# Editing an antibody Fv against a Mitsuokella DUF1934 protein

The binder covers a surface of strands and adjoining loops on a DUF1934 domain-containing protein from Mitsuokella. This surface combines a tyrosine-bearing loop, a patch of aromatic and aliphatic side chains, and several acidic residues. All structures and binding effects described here are predicted by computer rather than measured.

Target sequence: MSEKKPVIVKVRGSWQDAQGQKDSIRTVAKGHHYFHRGKHYVIYEDETVQEGSKVSTVLKIDGGMMTLLRKGILEQEQRFEKGCEHTSIYRTPYGNIDLSVRTEALTVDYGEVAGRIDVRYGLWVNGAFQSQNRLHIEVEEDRGA

Starting Fv: VH: QVQLQESGPGLVAPSQSLSITCTVSGFSRTSYFVNWVRQPPGKGLEWLGMIFPQNIKFYNSALKSRLSISKDNSKSQVFLKMNSLHTDDTARYYCARARGVHMYYWGQGTTLTVSS VL: DIVLTQSPASLSASVGETVTITCRASGNLNNRVAWYQQKQGKSPQLLVYYGNKLADGVPSRFSGSGSGTQYSLKINSLQPEDFGSYYCQHLYLEDSTFGGGTKLEIK

Here is the predicted structure of the unmutated complex.
Amino acid sequence: MSEKKPVIVKVRGSWQDAQGQKDSIRTVAKGHHYFHRGKHYVIYEDETVQEGSKVSTVLKIDGGMMTLLRKGILEQEQRFEKGCEHTSIYRTPYGNIDLSVRTEALTVDYGEVAGRIDVRYGLWVNGAFQSQNRLHIEVEEDRGA
Amino acid sequence: QVQLQESGPGLVAPSQSLSITCTVSGFSRTSYFVNWVRQPPGKGLEWLGMIFPQNIKFYNSALKSRLSISKDNSKSQVFLKMNSLHTDDTARYYCARARGVHMYYWGQGTTLTVSS
Amino acid sequence: DIVLTQSPASLSASVGETVTITCRASGNLNNRVAWYQQKQGKSPQLLVYYGNKLADGVPSRFSGSGSGTQYSLKINSLQPEDFGSYYCQHLYLEDSTFGGGTKLEIK
């Protein structure tokens, strides 16, 4: 297990839904990186909800798969692996949602601490097609400030 | 301070379509779940639907065929569209956002009258 | 589909009294119940969530209770500002729904 290093995590999620509407979400967060048994682990708080609701996110990354784990008010374990369909339960304050993800492309360009991940995938919600999605993640060393 | 403001056409003829915009201002504009609720004059509250930050949507099953919820995160706006309006759709329309787990932030609402 | 039945539909009470409003469901709500107050001409305001948790800034004379298919809102020692309408809500994906409401009037 490598030493934990502070990082800045930049996440852009974008999508186009079945009605052709497009949107995106951008997040910048402070987090930590470590390397363990051939995998990069990136830990950050994914978003801050005003007045105290928090979601902790762990990215587990190797050259062939990314797993996204969320804990807090939102709970999820979602795998992304090129050419595969993976299902998960997305637990939310408003109920549990069955997600299916079909990963069309996964690109991992990762150094010792810093790296980039790009994922393109289809999303199904409770069995119905929702959107065509892209997830772009940049991890940079946080040299203090 | 999180604030929500609804804006809409006010008066619309039957069989036409409605578009209401919810504009959100405040600190954490893209991280909330948004719900739409209406209240006919002198009557109770009716839940219409919700949209998640990741564009996942759910609708009142009785109205689903006529409803569409969408958003534009770059403008901090959420939209309610309803087709094939009836006079029974006359109501005050609210948007509401969760703080944590339930609808804590409510707009003032905007009135829609559907009349010939 | 979940149906919420609130009772009573209206209620008259005096300042200082204690009142209880009930919300019955056609299926188990798993404590996913909120209570809202709506004063005339105003937007709803959250009072209670998860069946029994008090929202920030809500006076302790309000309390929620219940489980399964039956939930209650209790208001101890009514104050003049407590008169208005009260709604229970189940918030759960497409099953989300409100109760019919209870109008609380001064006697």

Binder residues are marked HC for the heavy chain or LC for the light chain, and unmarked residues belong to the target. Numbering is sequential along each chain and follows no antibody scheme. The starting Fv is the first running best.

## LC Y92Q

LC Y92, in CDR-L3, rests against target Y94 and G95. When LC Y92Q is introduced into the running best, predicted binding declines, and the edit is dropped. Glutamine only grazes Y94. Although HC V101 gains a backbone hydrogen bond to Y94, this apparently cannot replace the packing of a broad aromatic ring.

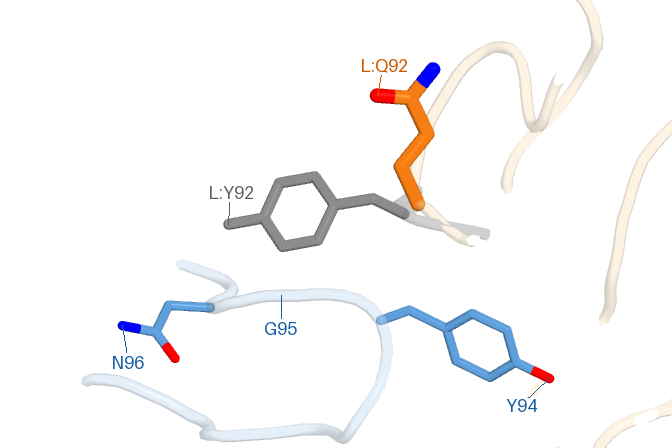
LC Y92Q beside target Y94, G95 and N96, with the old side chain gray, the new one orange and target residues blue. These views use one predicted model apiece and draw its polar contacts as dashes; a bond that most other predictions lack is treated as absent in the text.

## HC Q54Y and HC K57R

In CDR-H2, HC Q54 hydrogen-bonds to target Y90, and HC K57 forms a salt bridge with D17. Checked in silico, HC Q54Y with HC K57R looks like a downgrade, so neither is kept. The tyrosine reaches D46, R70, L74 and Y90, hydrogen-bonding to D46, while the arginine makes a backbone hydrogen bond to Q130. Losing the original polar links may outweigh these additions, though the two edits cannot be judged separately.

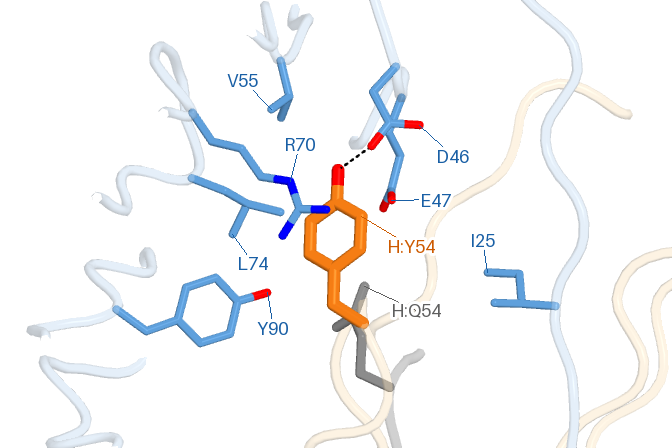
HC Q54Y among target D46, R70, L74 and Y90.

## HC F27W and HC F33R

In CDR-H1, HC F27 makes no lasting target contact, whereas HC F33 lies against Y94. Together, HC F27W and HC F33R seem to diminish predicted affinity sharply, and both are discarded. The tryptophan remains unengaged. The arginine touches Y94 and hydrogen-bonds to it and Q50, but HC F52 loses T92 and HC Q54 loses its bond to Y90. A charge in this largely nonpolar setting is a plausible cause, although the bulkier tryptophan could also disturb the loop.

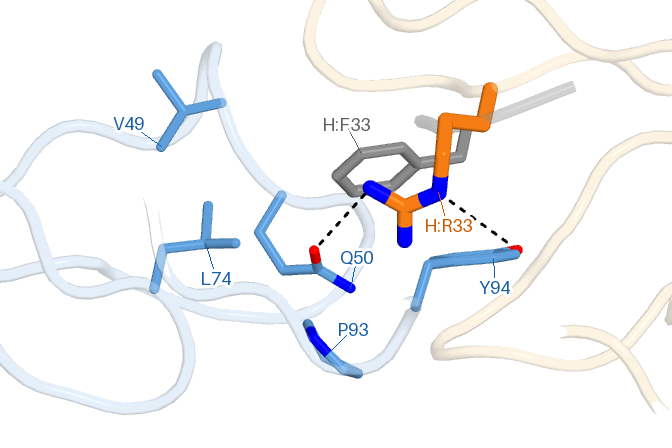
HC F33R near target Q50, P93 and Y94.

## LC Y50M and LC L93Y

Here LC Y50M and LC L93Y are examined. LC Y50 in CDR-L2 brushes target P93, while LC L93 in CDR-L3 contacts Y94, G95 and I97 and shares a backbone hydrogen bond with Y94. Predicted binding is unaffected, and the running best stands. The new tyrosine keeps those contacts and adds hydrogen bonds to N126 and the N96 backbone, while the methionine finds no stable partner. The added bonds may do little more than replace bonds to water.

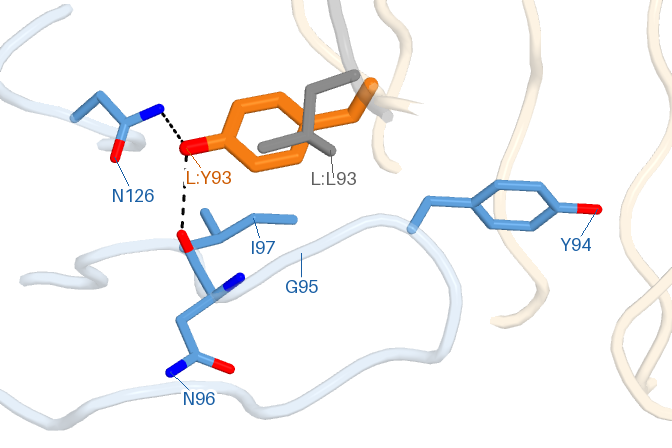
LC L93Y with target Y94, N96, I97 and N126.

## HC Y32Q and LC L91M

HC Y32 in CDR-H1 leans on target V49, and LC L91 in CDR-L3 on Y94. When HC Y32Q and LC L91M are introduced, predicted binding holds steady, and neither is adopted. Glutamine only skims V49 and E51, while methionine preserves the Y94 contact. One flexible nonpolar side chain probably stands in for another, and the V49 packing appears dispensable.

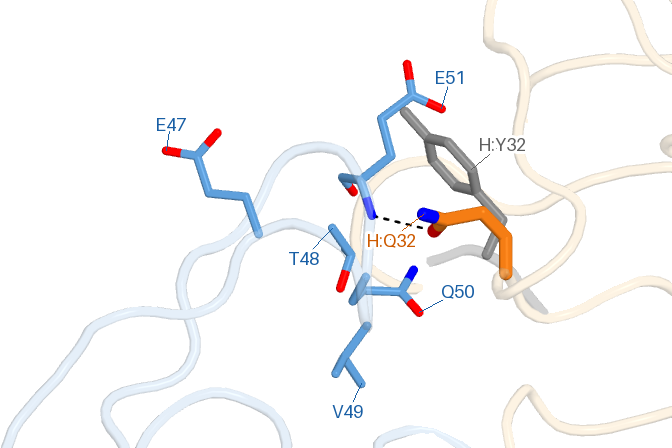
HC Y32Q beside the target loop from E47 to E51.

## HC N55G

HC N55 in CDR-H2 sits against target W15 and makes a backbone hydrogen bond to Q130. In the model, HC N55G looks like an upgrade, and this mutant becomes the running best. Glycine gives up W15 but keeps the backbone bond. Meanwhile HC R29 gains packing against E47, and HC S31 a hydrogen bond to the T48 backbone. Glycine permits backbone angles that other residues disfavor, so it may relax its loop and let neighboring CDR-H1 settle.

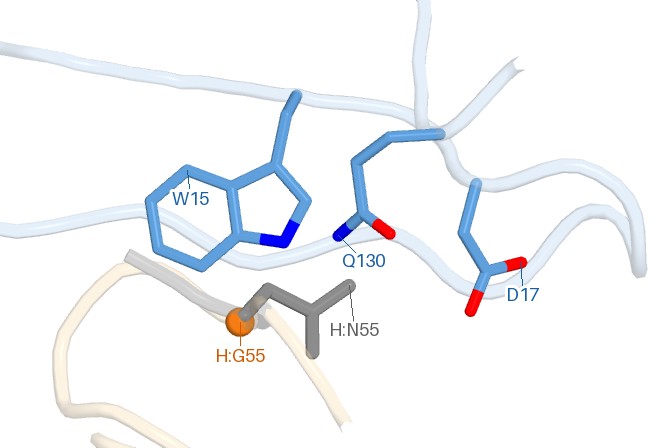
HC N55G near target W15, D17 and Q130.

## HC R29L

HC R29 in CDR-H1 now forms a salt bridge with target E47, contacts E47 and Q50, and hydrogen-bonds to the backbones of E47 and V49. HC R29L seems to leave predicted affinity intact and is not retained. Leucine holds none of these contacts, but HC T30, HC Y32 and HC V101 gain packing against I25, E51 and Y94, respectively. These gains may compensate, or the arginine's bonds may be worth little in water.

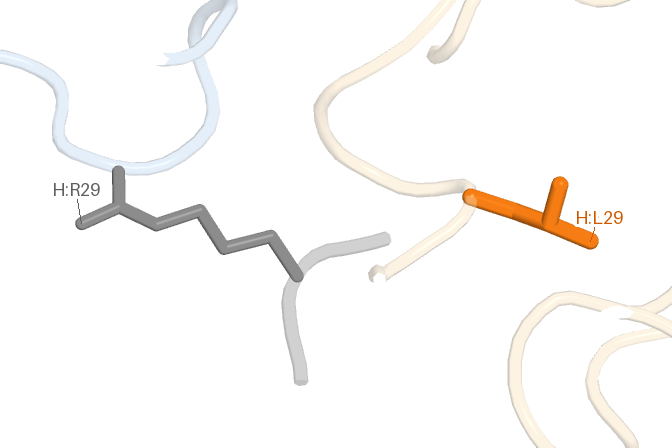
HC R29L, with the old binder overlaid on the new pose and no target residue near enough to draw.

## HC I56Y

Here HC I56Y is examined, at a CDR-H2 position that touches target Y90 and V125. Computed binding is essentially unchanged, so isoleucine stays. Tyrosine extends the contact to L99 and L123, but the recent CDR-H1 gains at E47 and T48 disappear. The hydrophobic patch seems to accept a larger residue, with adjustments elsewhere perhaps canceling any benefit.

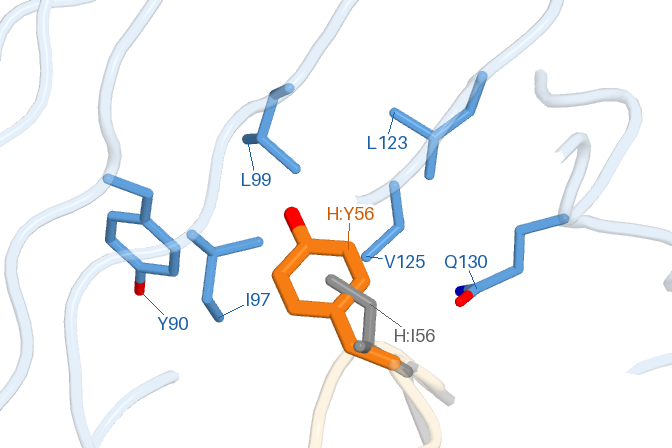
HC I56Y among target Y90, L99, L123 and V125.

## HC R29G and HC G100V

HC R29 engages the target's E47 loop, and HC G100 in CDR-H3 makes a backbone hydrogen bond to Y94. When HC R29G and HC G100V enter the running best, predicted binding holds steady, and the pair is set aside. Valine keeps the bond, which needs no particular side chain. Glycine loses the arginine's contacts, again suggesting that they contribute little overall.

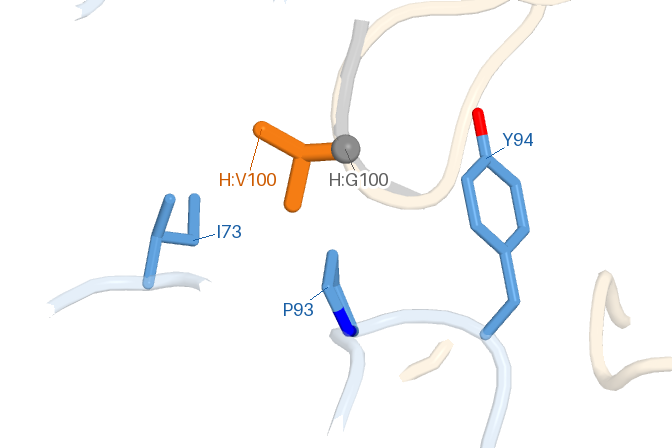
HC G100V near target I73, P93 and Y94.

## HC S31H and HC F33V

In CDR-H1, HC S31 touches target T48 and hydrogen-bonds to its backbone, while HC F33 meets Y94. Checked computationally, HC S31H with HC F33V looks like an upgrade, and both join the running best. Histidine retains the T48 interactions and also reaches I25. Valine still meets Y94, although HC M50 loses Y94 and HC F52 loses Y90. The gain could reflect the histidine's reach, the compact nonpolar fit of valine, or both.

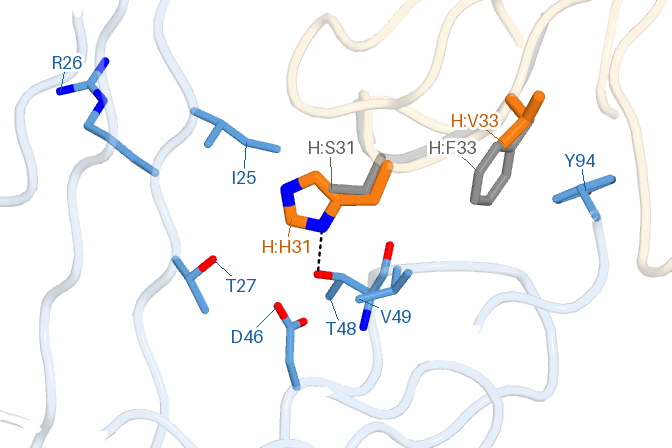
HC S31H and HC F33V with target I25, T48 and Y94.

## LC Y92M

LC Y92 still covers target Y94 and G95. LC Y92M seems to diminish predicted affinity, so tyrosine remains. Like glutamine, methionine makes only glancing contact with Y94 and loses G95. Since both a polar and a nonpolar flexible side chain fall short, the flat shape of the ring is probably what matters.

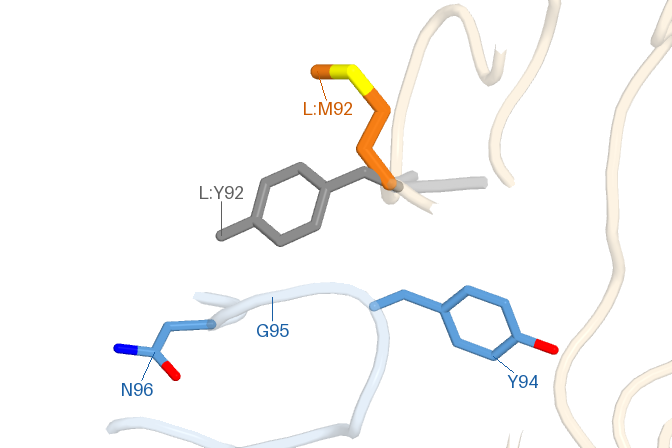
LC Y92M beside target Y94, G95 and N96.

## HC P53T

Here HC P53T is examined, replacing a CDR-H2 proline that lightly brushes target W15 and I25. Predicted binding is diminished, and proline is kept. Threonine settles against I25 and several contacts appear elsewhere, while HC G100 loses its bond to Y94. The contacts do not readily explain the decline, but proline may help by restraining the loop.

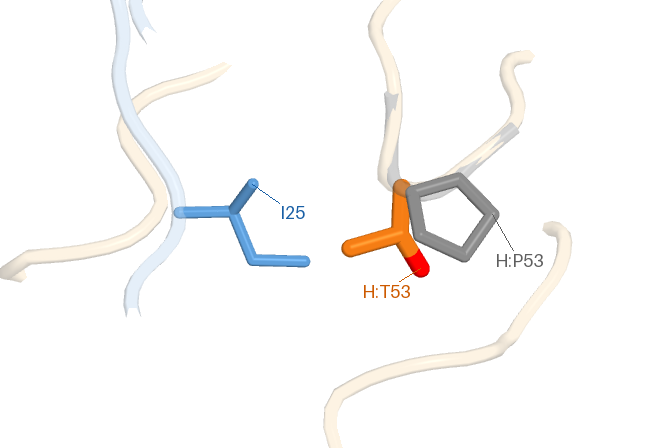
HC P53T beside target I25.

## HC F27I

HC F27 in CDR-H1 has no persistent partner on the target. When HC F27I is introduced, modelled binding holds steady, and the running best is unchanged. Isoleucine is equally unengaged, as expected at a position peripheral to binding. This tolerance casts more suspicion on the earlier HC F33R, though it does not show that tryptophan fits here.

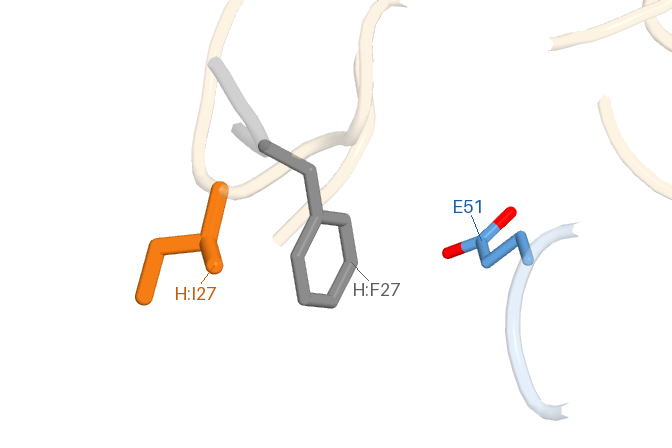
HC F27I with target E51.

## LC R32K

LC R32 in CDR-L1 hydrogen-bonds to the backbone of target P93. In silico, LC R32K looks like a wash and is not carried forward. Lysine makes the same bond, suggesting that either long, positively charged donor can reach the backbone carbonyl.

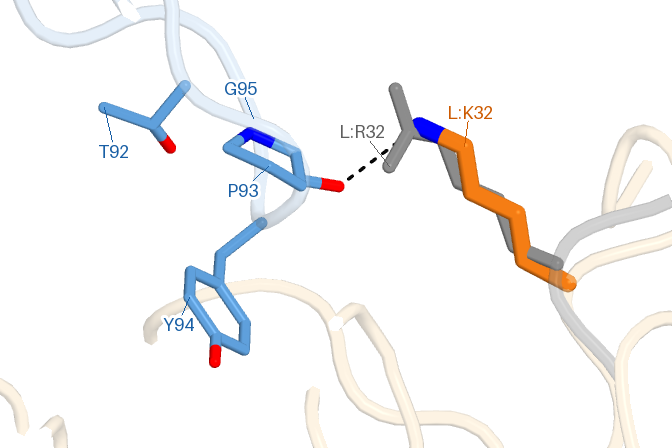
LC R32K beside the target loop from T92 to G95.

## HC F58I and HC G100H

HC F58 in CDR-H2 rests on target I97, and HC G100 bonds through its backbone to Y94. Together, HC F58I and HC G100H seem to enhance predicted affinity, giving a new running best. Isoleucine keeps the I97 contact, while histidine has no stable target partner. HC M50 regains Y94, HC I56 gains packing against Y90, and the backbone bond to Q130 shifts from HC G55 to HC K57. CDR-H2 may therefore sit more snugly, but neither edit can be credited alone.

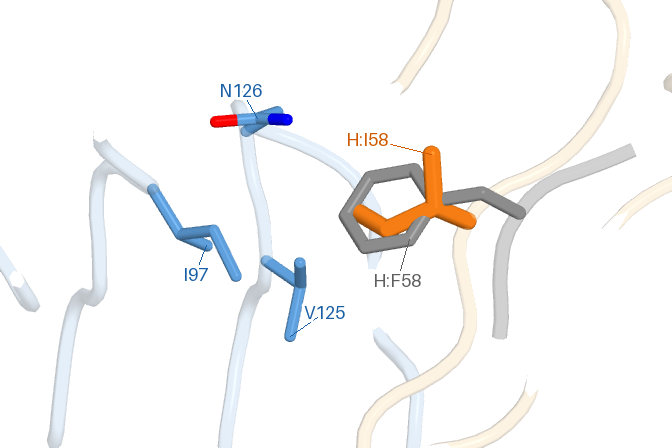
HC F58I near target I97, V125 and N126.

## HC R29L in a new background

Here HC R29L is examined again, now that the arginine has no lasting target contact. Predicted binding is unaffected, and the edit is left out. Leucine is also unengaged. Contacts with I25 and E51 pass from HC H31 and HC R97 to HC T30 and HC Y32, apparently an even exchange.

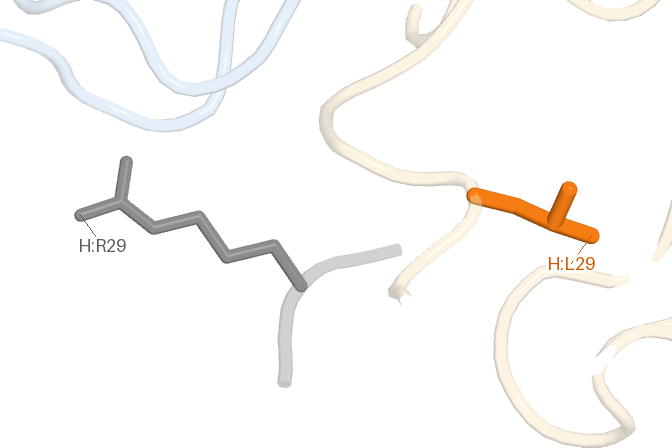
HC R29L, with the old binder superimposed on the new pose and no target residue within drawing range.

## HC R97K and LC Y92F

HC R97 in CDR-H3 forms a salt bridge with target E51, and LC Y92 lies over Y94 and G95. When HC R97K and LC Y92F are introduced, predicted binding holds steady, so the running best stands. Lysine preserves the salt bridge, and phenylalanine preserves the packing. This supports the inference that LC position 92 needs its ring more than its hydroxyl.

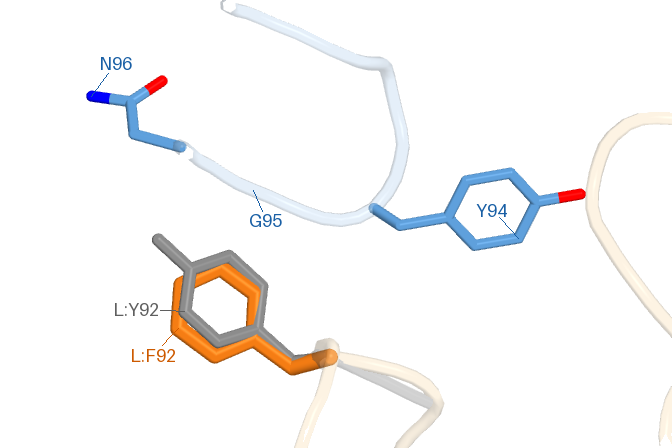
LC Y92F beside target Y94, G95 and N96.

## The overall best design

The overall best carries HC S31H, HC F33V, HC N55G, HC F58I and HC G100H, with the light chain unchanged. It is predicted to bind far better than the starting Fv, and its interface is modelled with confidence.

Final Fv: VH: QVQLQESGPGLVAPSQSLSITCTVSGFSRTHYVVNWVRQPPGKGLEWLGMIFPQGIKIYNSALKSRLSISKDNSKSQVFLKMNSLHTDDTARYYCARARHVHMYYWGQGTTLTVSS VL: DIVLTQSPASLSASVGETVTITCRASGNLNNRVAWYQQKQGKSPQLLVYYGNKLADGVPSRFSGSGSGTQYSLKINSLQPEDFGSYYCQHLYLEDSTFGGGTKLEIK

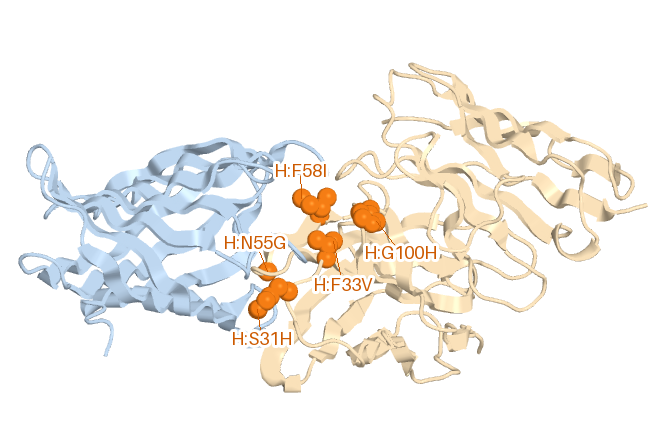
The whole final complex, with the target pale blue, the binder pale orange and side chains that differ from the start as orange spheres.

## What this target wants from a binder

The predictions favor a largely nonpolar enclosure around target Y94, built from HC V33, HC M50, HC F52, HC V101 and LC residues 91 to 93, and secured by backbone hydrogen bonds. LC position 92 does best with an aromatic ring. Valine at HC position 33 is favored together with histidine at HC position 31, which spans I25 and T48.

On the target's strands, the favored design places HC I56 against Y90, L99 and V125, and HC I58, tested only alongside HC H100, against I97. Proline at HC position 53 and glycine at HC position 55 probably shape this loop. Polar links run from HC Q54 to Y90 and from HC K57 to D17. Framework residues HC K71 and HC N73 also engage D23, though their importance is untested.

The predictions argue against flexible replacements for the LC Y92 ring, threonine in place of HC P53, the pairing of HC Q54Y with HC K57R, and probably arginine at HC position 33. Extra contacts alone are a poor guide, since a larger side chain can touch more of this target with no predicted gain in binding.